Recognition of a DUF5615 family PIN-like protein by a minibinder

An exposed strand edge offers backbone hydrogen bonds, aliphatic side chains favor burial, and charged groups need compensation for any water they lose. The site on this target, a DUF5615 family PIN-like protein from Hyphomicrobiales, posed these demands together. The starting design, a 71-residue minibinder, met it with a short strand and two helices.

Target sequence: MRVLVDAQLPPRLAHRLKELGHDATHVFEPGLATAKDDVIWEQALVRRAALITKDRDFVTLRVAKQSGPQIIWLRLGNCDTNSLIDRITGSLDLVIAAVDRGEGVIEVIPQ

Starting binder: MSDDDSDDSSLSSGFYVRPSSRRERLRDAYEYVQERLREYRRDGRGSRKELRRARRYFRLIRRYLRIAMAQ

Backbone model:
Amino acid sequence: MRVLVDAQLPPRLAHRLKELGHDATHVFEPGLATAKDDVIWEQALVRRAALITKDRDFVTLRVAKQSGPQIIWLRLGNCDTNSLIDRITGSLDLVIAAVDRGEGVIEVIPQ
Amino acid sequence: MSDDDSDDSSLSSGFYVRPSSRRERLRDAYEYVQERLREYRRDGRGSRKELRRARRYFRLIRRYLRIAMAQ
Repeated sequence: MRVLVDAQLPPRLAHRLKELGHDATHVFEPGLATAKDDVIWEQALVRRAALITKDRDFVTLRVAKQSGPQIIWLRLGNCDTNSLIDRITGSLDLVIAAVDRGEGVIEVIPQ
Repeated sequence: MSDDDSDDSSLSSGFYVRPSSRRERLRDAYEYVQERLREYRRDGRGSRKELRRARRYFRLIRRYLRIAMAQ
């Protein structure tokens, strides 16, 4: 799975996904930490990567355009970095299956 | 396998991928942008450019929602 991790999410998430064998890049790595949403969107398209984000504005844009990168939308409450990483990696098989089905928005929520 | 790896089990049991139809996503986006527009009017903050963009997205989403509901 190839993913671009948004600036609001910790770089350790991308590191953990790389350890699990995925092509994961945090936006900080190519120097895009302060880039506007349009730039992040285009980078996800150019890289053919799904965009992992907490920002509902990316989801709205995906829906409004009816096209663009796949959005992995994390609907998480406030939690520390360890909890965030554990929760996402615990659901990773479901996320991968949704990406493989070609779903435009993959919504990850608490039970 | 160790039970003290409970970080995995306790956290993974709390999350799942929500299935959503195209219509549901359009409706959710419609409501979200509508509320954002109400907030902009109420707070008086936000640029005219941001407001115009939000109105444009609202119109596009409404159009696609109408098409999806006709099916």

All structures and effects on binding described here came from computation, not experiment. Each variant was made by replacing binder residues in the working design, the best one at that point.

1. The first variant combined p.Arg22Asp, p.Tyr32Phe and p.Arg36Ser in helix 1. Arg22 had hydrogen-bonded to target Gln66, Tyr32 had lain against target Arg56 and Thr60 while hydrogen-bonding to Asp57, and Arg36 had formed a salt bridge with that aspartate. The model suggested that affinity was far lower than before. No reliable pose emerged; removing donors for Gln66 and Asp57 was a plausible cause, though no replacement could be singled out.

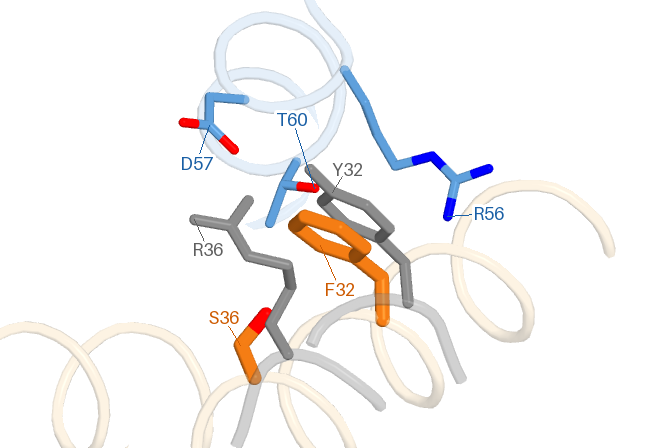
Replacements p.Tyr32Phe and p.Arg36Ser near target Arg56, Asp57 and Thr60, with old side chains gray, new ones orange and target residues blue. These views use one predicted model apiece and draw its polar contacts as dashes; a bond that most other predictions lack is treated as absent in the text.

2. The replacements p.Phe15Tyr, p.Tyr32Trp and p.Arg36Tyr came together. Phe15, on the binder strand, had touched target Leu76, Arg87, Val108, Ile109 and Pro110, while Tyr32 and Arg36 had engaged target Asp57. Predicted binding afterward was far weaker. The binder could not be placed with confidence, perhaps because the new aromatic groups fitted poorly around Asp57.

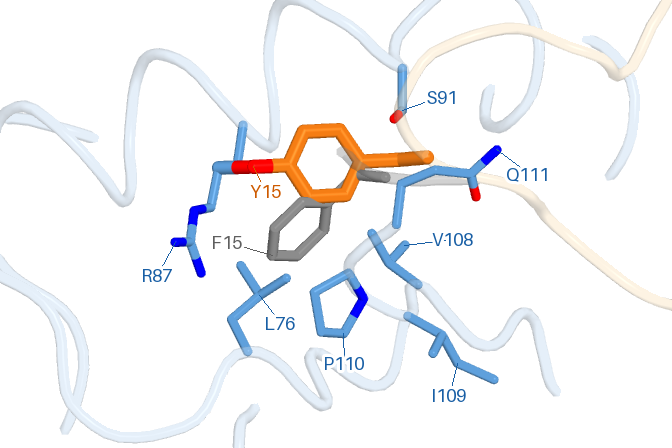
Replacement p.Phe15Tyr among target Leu76, Arg87, Ser91 and Val108.

3. In the strand, p.Val17Phe replaced a valine nestled among target Leu94, Val95 and Ile106. The variant lost much of its predicted affinity. Its new contacts were uncertain, but the result suggested that this hydrophobic patch had too little room for a phenyl ring.

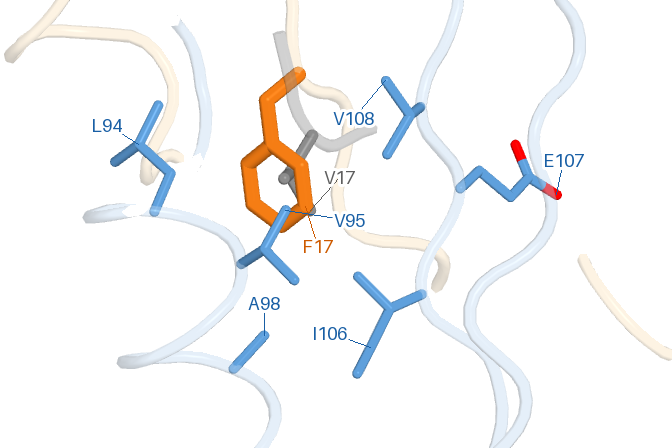
Replacement p.Val17Phe beside target Leu94, Val95 and Ile106.

4. The replacement p.Arg36Phe changed the helix 1 arginine that had paired with target Asp57. Taken alone, it was expected to make the binder hold far less tightly than the working design. No dependable structure resulted. A nonpolar ring, offering neither positive charge nor a conventional hydrogen bond, was probably a poor neighbor for the carboxylate.

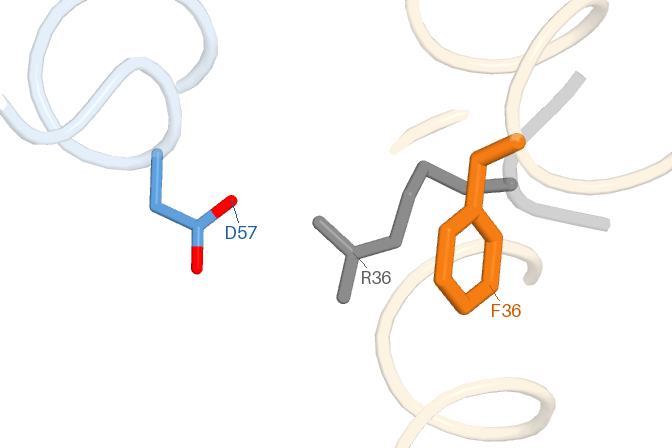
Replacement p.Arg36Phe beside target Asp57.

5. This variant carried p.Leu11Asp, p.Arg25Val and p.Tyr64Ser. Loop residue Leu11 had made no lasting contact, Arg25 in helix 1 had rested on target Val105, and Tyr64 in helix 2 on target Gln66. Computed binding strength seemed far lower than for the working design. The pose was unresolved, leaving the shortened side chains and added negative charge as possible, inseparable causes.

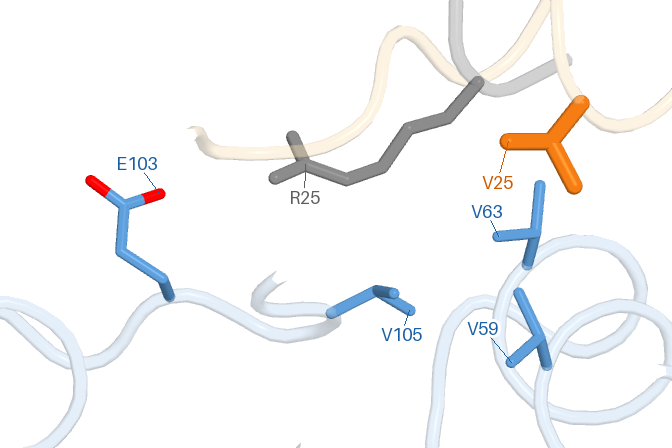
Replacement p.Arg25Val near target Val63, Glu103 and Val105.

6. Next came p.Asp7Arg, p.Arg18Phe and p.Tyr32Asn. Loop residue Asp7 had lacked a regular partner. Arg18, just past the strand, had touched target Ile109 and held Glu107 by a salt bridge and backbone pairing, despite the nearby positive charge of target Arg75. Tyr32 had met target Arg56, Asp57 and Thr60. When these replacements were introduced, modelled binding was greatly weakened. No convincing arrangement was found; losing side-chain partners for the target's carboxylates may have contributed.

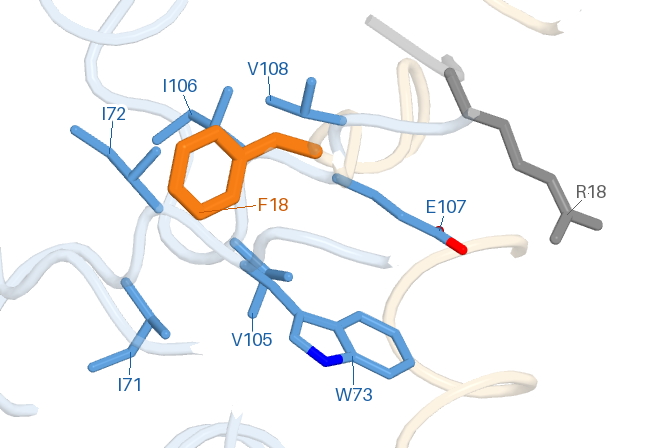
Replacement p.Arg18Phe, laid onto the earlier design's pose, near target Trp73, Val105 and Glu107.

7. On its own, p.Phe15Tyr added a hydroxyl to the strand ring that had contacted target Leu76, Arg87 and Val108 through Pro110. The model suggested that affinity stayed about where it was, and the starting design was retained. Tyr15 kept the backbone hydrogen bond to target Ser91 but lost the packing, implying that those ring contacts were dispensable. The loss in variant 2 therefore probably involved positions 32 or 36.

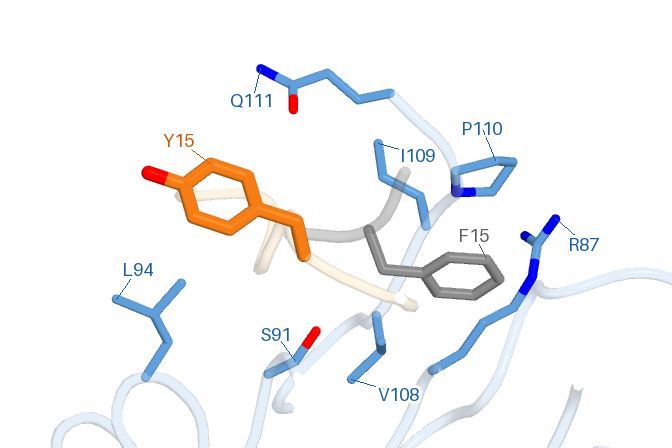
Replacement p.Phe15Tyr near target Arg87, Ser91 and Val108.

8. The replacements p.Leu11Ile, p.Leu26Met and p.Ala29Gly altered a loop residue without a steady partner and two helix 1 residues resting on target Val63. Binding afterward was predicted to be far weaker. The complex had no trustworthy geometry. Glycine removes a methyl group and tends to destabilize helices, while methionine is more flexible than leucine, so either might have loosened the fit.

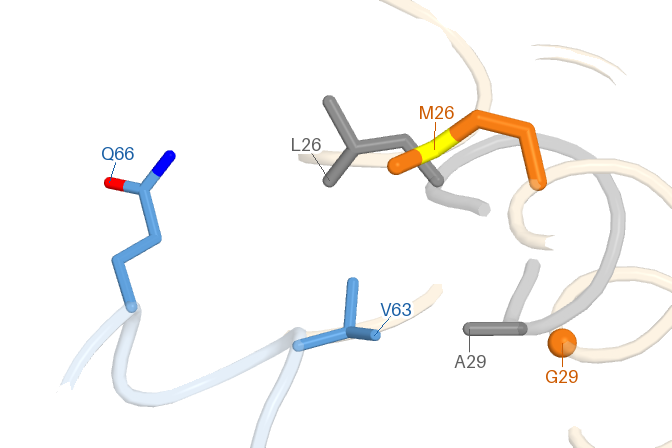
Replacements p.Leu26Met and p.Ala29Gly beside target Val63 and Gln66.

9. Another variant joined p.Ser12Gln, p.Phe15Gln and p.Arg25Leu. Loop residue Ser12 had grazed target Gly90, Phe15 had occupied the patch around target Leu76 and Val108, and Arg25 had leaned on target Val105. Predicted affinity fell sharply. With no secure pose, the cause remained open, although a polar amide may have suited that largely nonpolar patch badly.

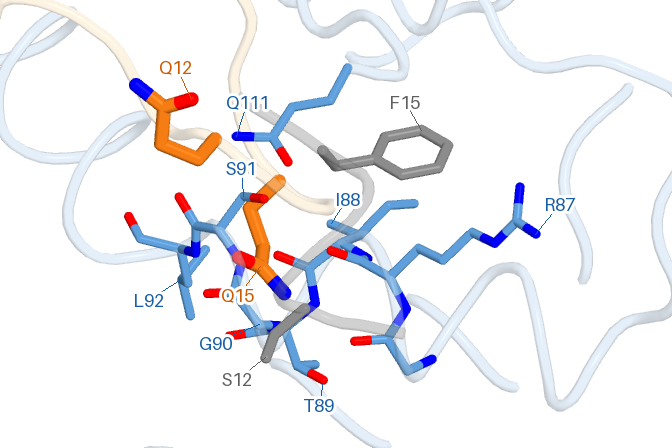
Replacements p.Phe15Gln and p.Ser12Gln, laid onto the earlier design's pose, near target Arg87, Gly90 and Ser91.

10. In helix 2, p.Ile61Phe replaced a side chain that had sat against target Ala64. Taken alone, this variant was predicted to bind less tightly than the working design. Its placement was uncertain; the larger ring may have hindered close approach to the target helix.

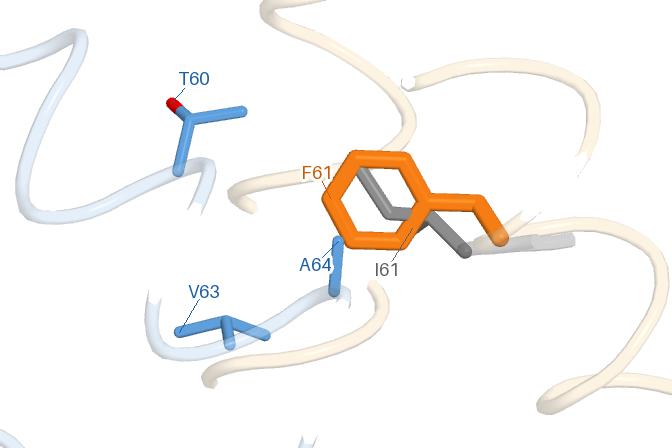
Replacement p.Ile61Phe near target Thr60, Val63 and Ala64.

11. Also in helix 2, p.Ala54Trp replaced an alanine with no persistent target contact. Computed binding strength seemed higher than before, and the variant became the working design. Trp54 lay against target Asp57 and Thr60, so the broad indole probably covered surface that a methyl group could not reach.

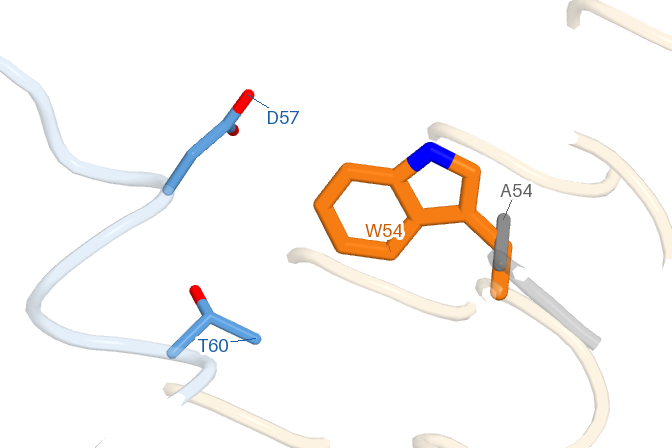
Replacement p.Ala54Trp beside target Asp57 and Thr60.

12. The replacement p.Tyr32Glu exchanged the helix 1 phenol that had covered target Arg56 and Thr60 and hydrogen-bonded to Asp57. When it was introduced, predicted binding was severely weakened. No pose could be assigned confidently. Glutamate probably both sacrificed the ring's packing and brought a repelling charge toward Asp57.

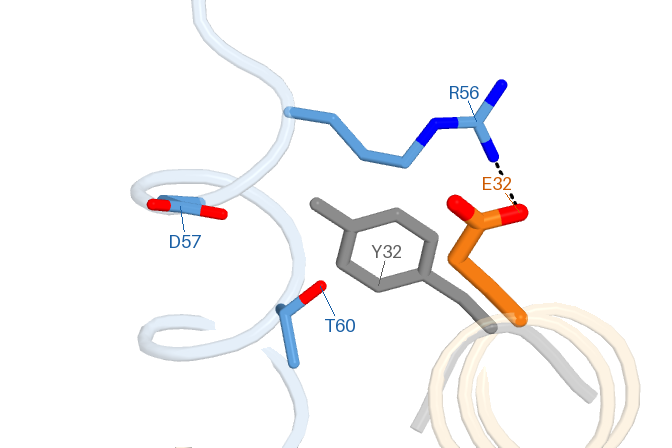
Replacement p.Tyr32Glu near target Arg56, Asp57 and Thr60.

13. With p.Tyr64Asn, a small amide replaced the helix 2 ring that had rested on target Gln66. The model suggested higher affinity than before, and the replacement was carried forward. Asn64 hydrogen-bonded to the backbone of target Ala64. Its length and polarity apparently suited this end of the target helix better than a bulky ring did.

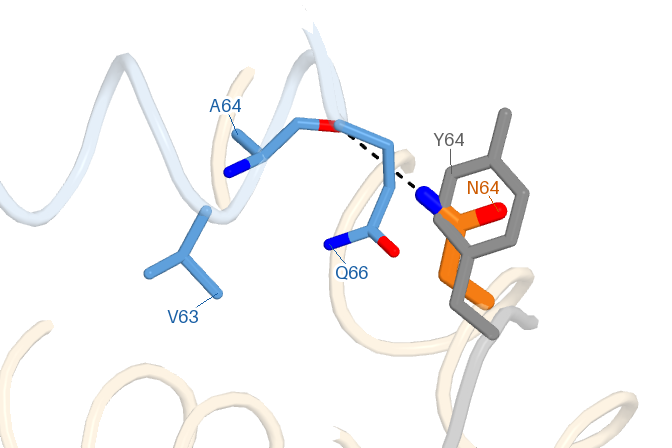
Replacement p.Tyr64Asn near target Val63, Ala64 and Gln66.

14. In helix 1, p.Leu26Phe enlarged a residue that had touched target Val63. Modelled binding afterward was far weaker. Phe26 reached target Gln66 as well as Val63, and binder Tyr32 gained packing against target Asp57. However, binder Leu60 lost its packing on target Ala64, and binder Asn64 its hydrogen bond there. The ring may have displaced helix 2, making local contacts at a greater cost elsewhere.

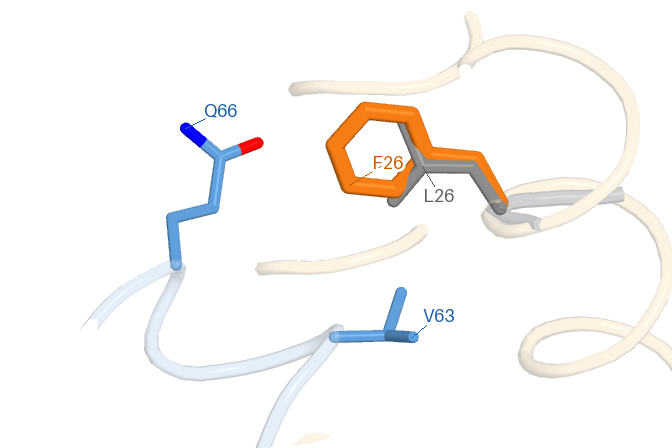
Replacement p.Leu26Phe beside target Val63 and Gln66.

15. The replacements p.Ser12Ala, p.Phe15Val and p.Arg36Lys were combined. In the working design by then, neither Ser12 nor Arg36 had a stable contact, while Phe15 touched target Arg87, Ile88, Val108 and Ile109. The variant gained predicted affinity, and all three were kept. Ala12 brushed target Gln111, Val15 met target Leu76, Arg87 and Val108 while retaining the backbone bond to Ser91, and Lys36 formed a salt bridge with target Asp57. The restored ion pair and compact valine were plausible contributors, but neither was tested alone.

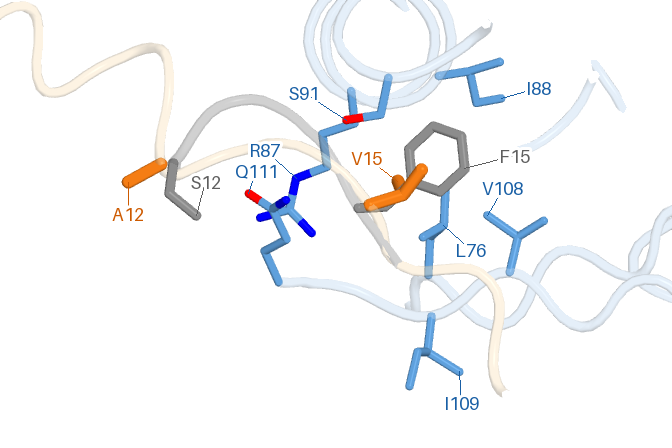
Replacements p.Phe15Val and p.Ser12Ala among target Leu76, Arg87, Val108 and Gln111.

16. The replacement p.Trp54Val shortened the helix 2 side chain lying across target Asp57 and Thr60. Taken alone, it was expected to give looser binding than the working design, so tryptophan stayed. Val54, like the original alanine, made no sustained contact, supporting the inference that this position needed reach and not merely hydrophobicity.

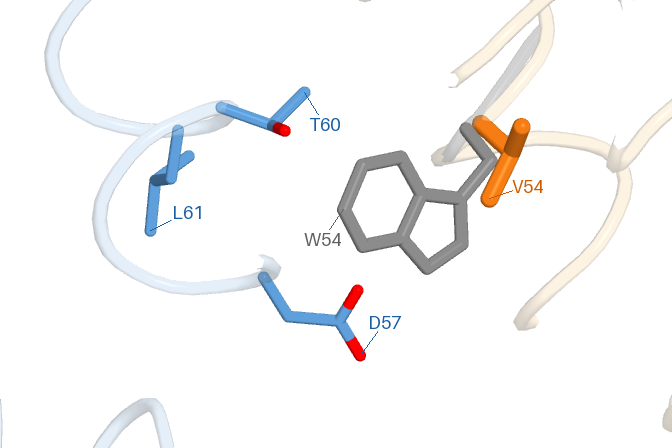
Replacement p.Trp54Val near target Asp57, Thr60 and Leu61.

17. This variant coupled p.Ser10Lys and p.Leu11Ala in the loop with p.Tyr57Ile in helix 2. Ser10 had lacked a steady partner, Leu11 had grazed target Gln111, and Tyr57 had touched target Leu61 and Ala64. Predicted binding strength seemed higher, and the variant became the working design. Neither new loop residue engaged the target consistently, and Ile57 retained only Leu61. The contacts did not explain the gain.

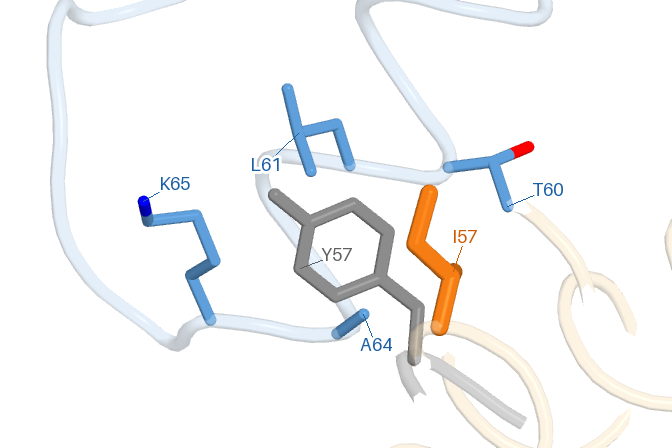
Replacement p.Tyr57Ile near target Thr60, Leu61 and Ala64.

18. In helix 2, p.Arg53Lys changed a residue in marginal contact with target Leu61. When it was introduced, computed binding was left essentially unchanged, and arginine was retained. Lys53 had no regular partner, suggesting that the glancing contact had contributed little.

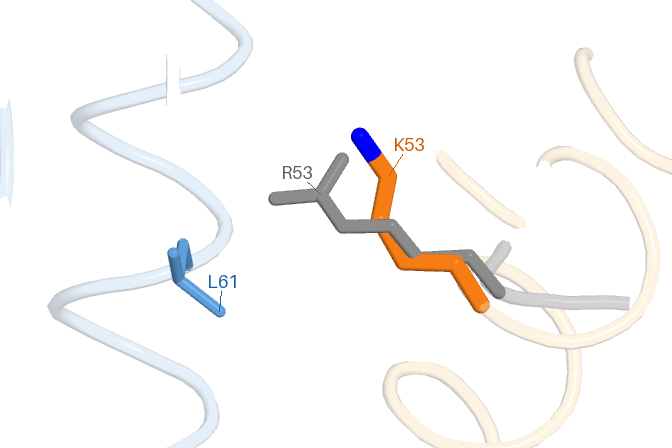
Replacement p.Arg53Lys near target Leu61.

19. In helix 1, p.Val33Ala trimmed a side chain that had only skimmed target Thr60. The model suggested that affinity remained about where it was, and the replacement was not adopted. Ala33 lost that contact, while binder Tyr32 gained packing against target Asp57; these changes were presumably minor or offsetting.

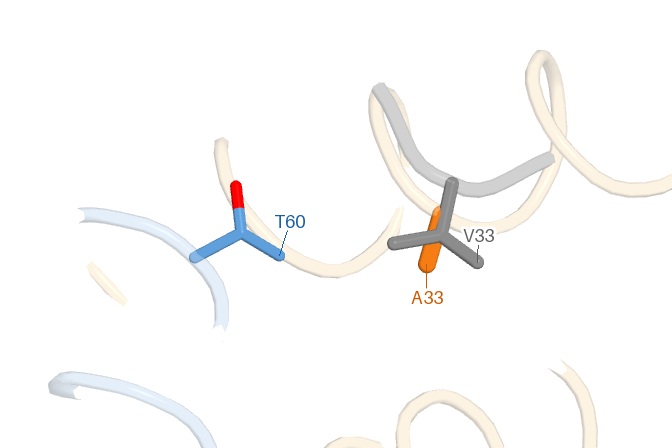
Replacement p.Val33Ala near target Thr60.

The best design was variant 17, which had a confidently modelled interface and was predicted to bind far better than the start. It carried p.Ser10Lys, p.Leu11Ala, p.Ser12Ala, p.Phe15Val, p.Arg36Lys, p.Ala54Trp, p.Tyr57Ile and p.Tyr64Asn.

Final binder: MSDDDSDDSKAASGVYVRPSSRRERLRDAYEYVQEKLREYRRDGRGSRKELRRWRRIFRLIRRNLRIAMAQ

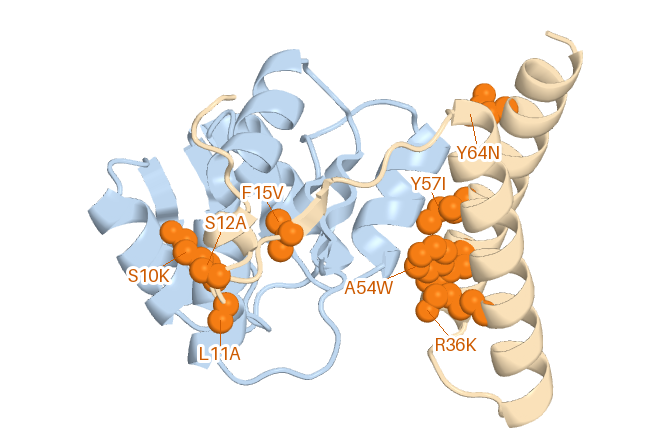
The final complex, with the target pale blue, the binder pale orange and side chains that differ from the start as orange spheres.

For this target, the predictions favored a binder that paired the backbones of its Gly14, Tyr16 and Arg18 with target Gln111, Ile109 and Glu107, with binder Arg18 and Arg25 also balancing the charge of Glu107. Binder position 17 favored compact valine against target Leu94, Val95 and Ile106, whereas position 15 accepted phenylalanine, tyrosine or valine.

Around target Asp57 and Thr60, the favored binder offered tyrosine at 32 for packing and hydrogen bonding, a cation at 36 and a far-reaching tryptophan at 54. Its Leu26, Ala29, Ile57, Leu60 and Ile61 formed an aliphatic surface against target Leu61, Val63 and Ala64, and a small amide at binder position 64 bonded to the target backbone and Gln66. The predictions disfavored phenylalanine at binder positions 17, 26, 36 and 61, a carboxylate at 32 and a short side chain at 54. Added bulk was favored where it appeared to bridge a gap, and was best avoided where aliphatic side chains already met the target.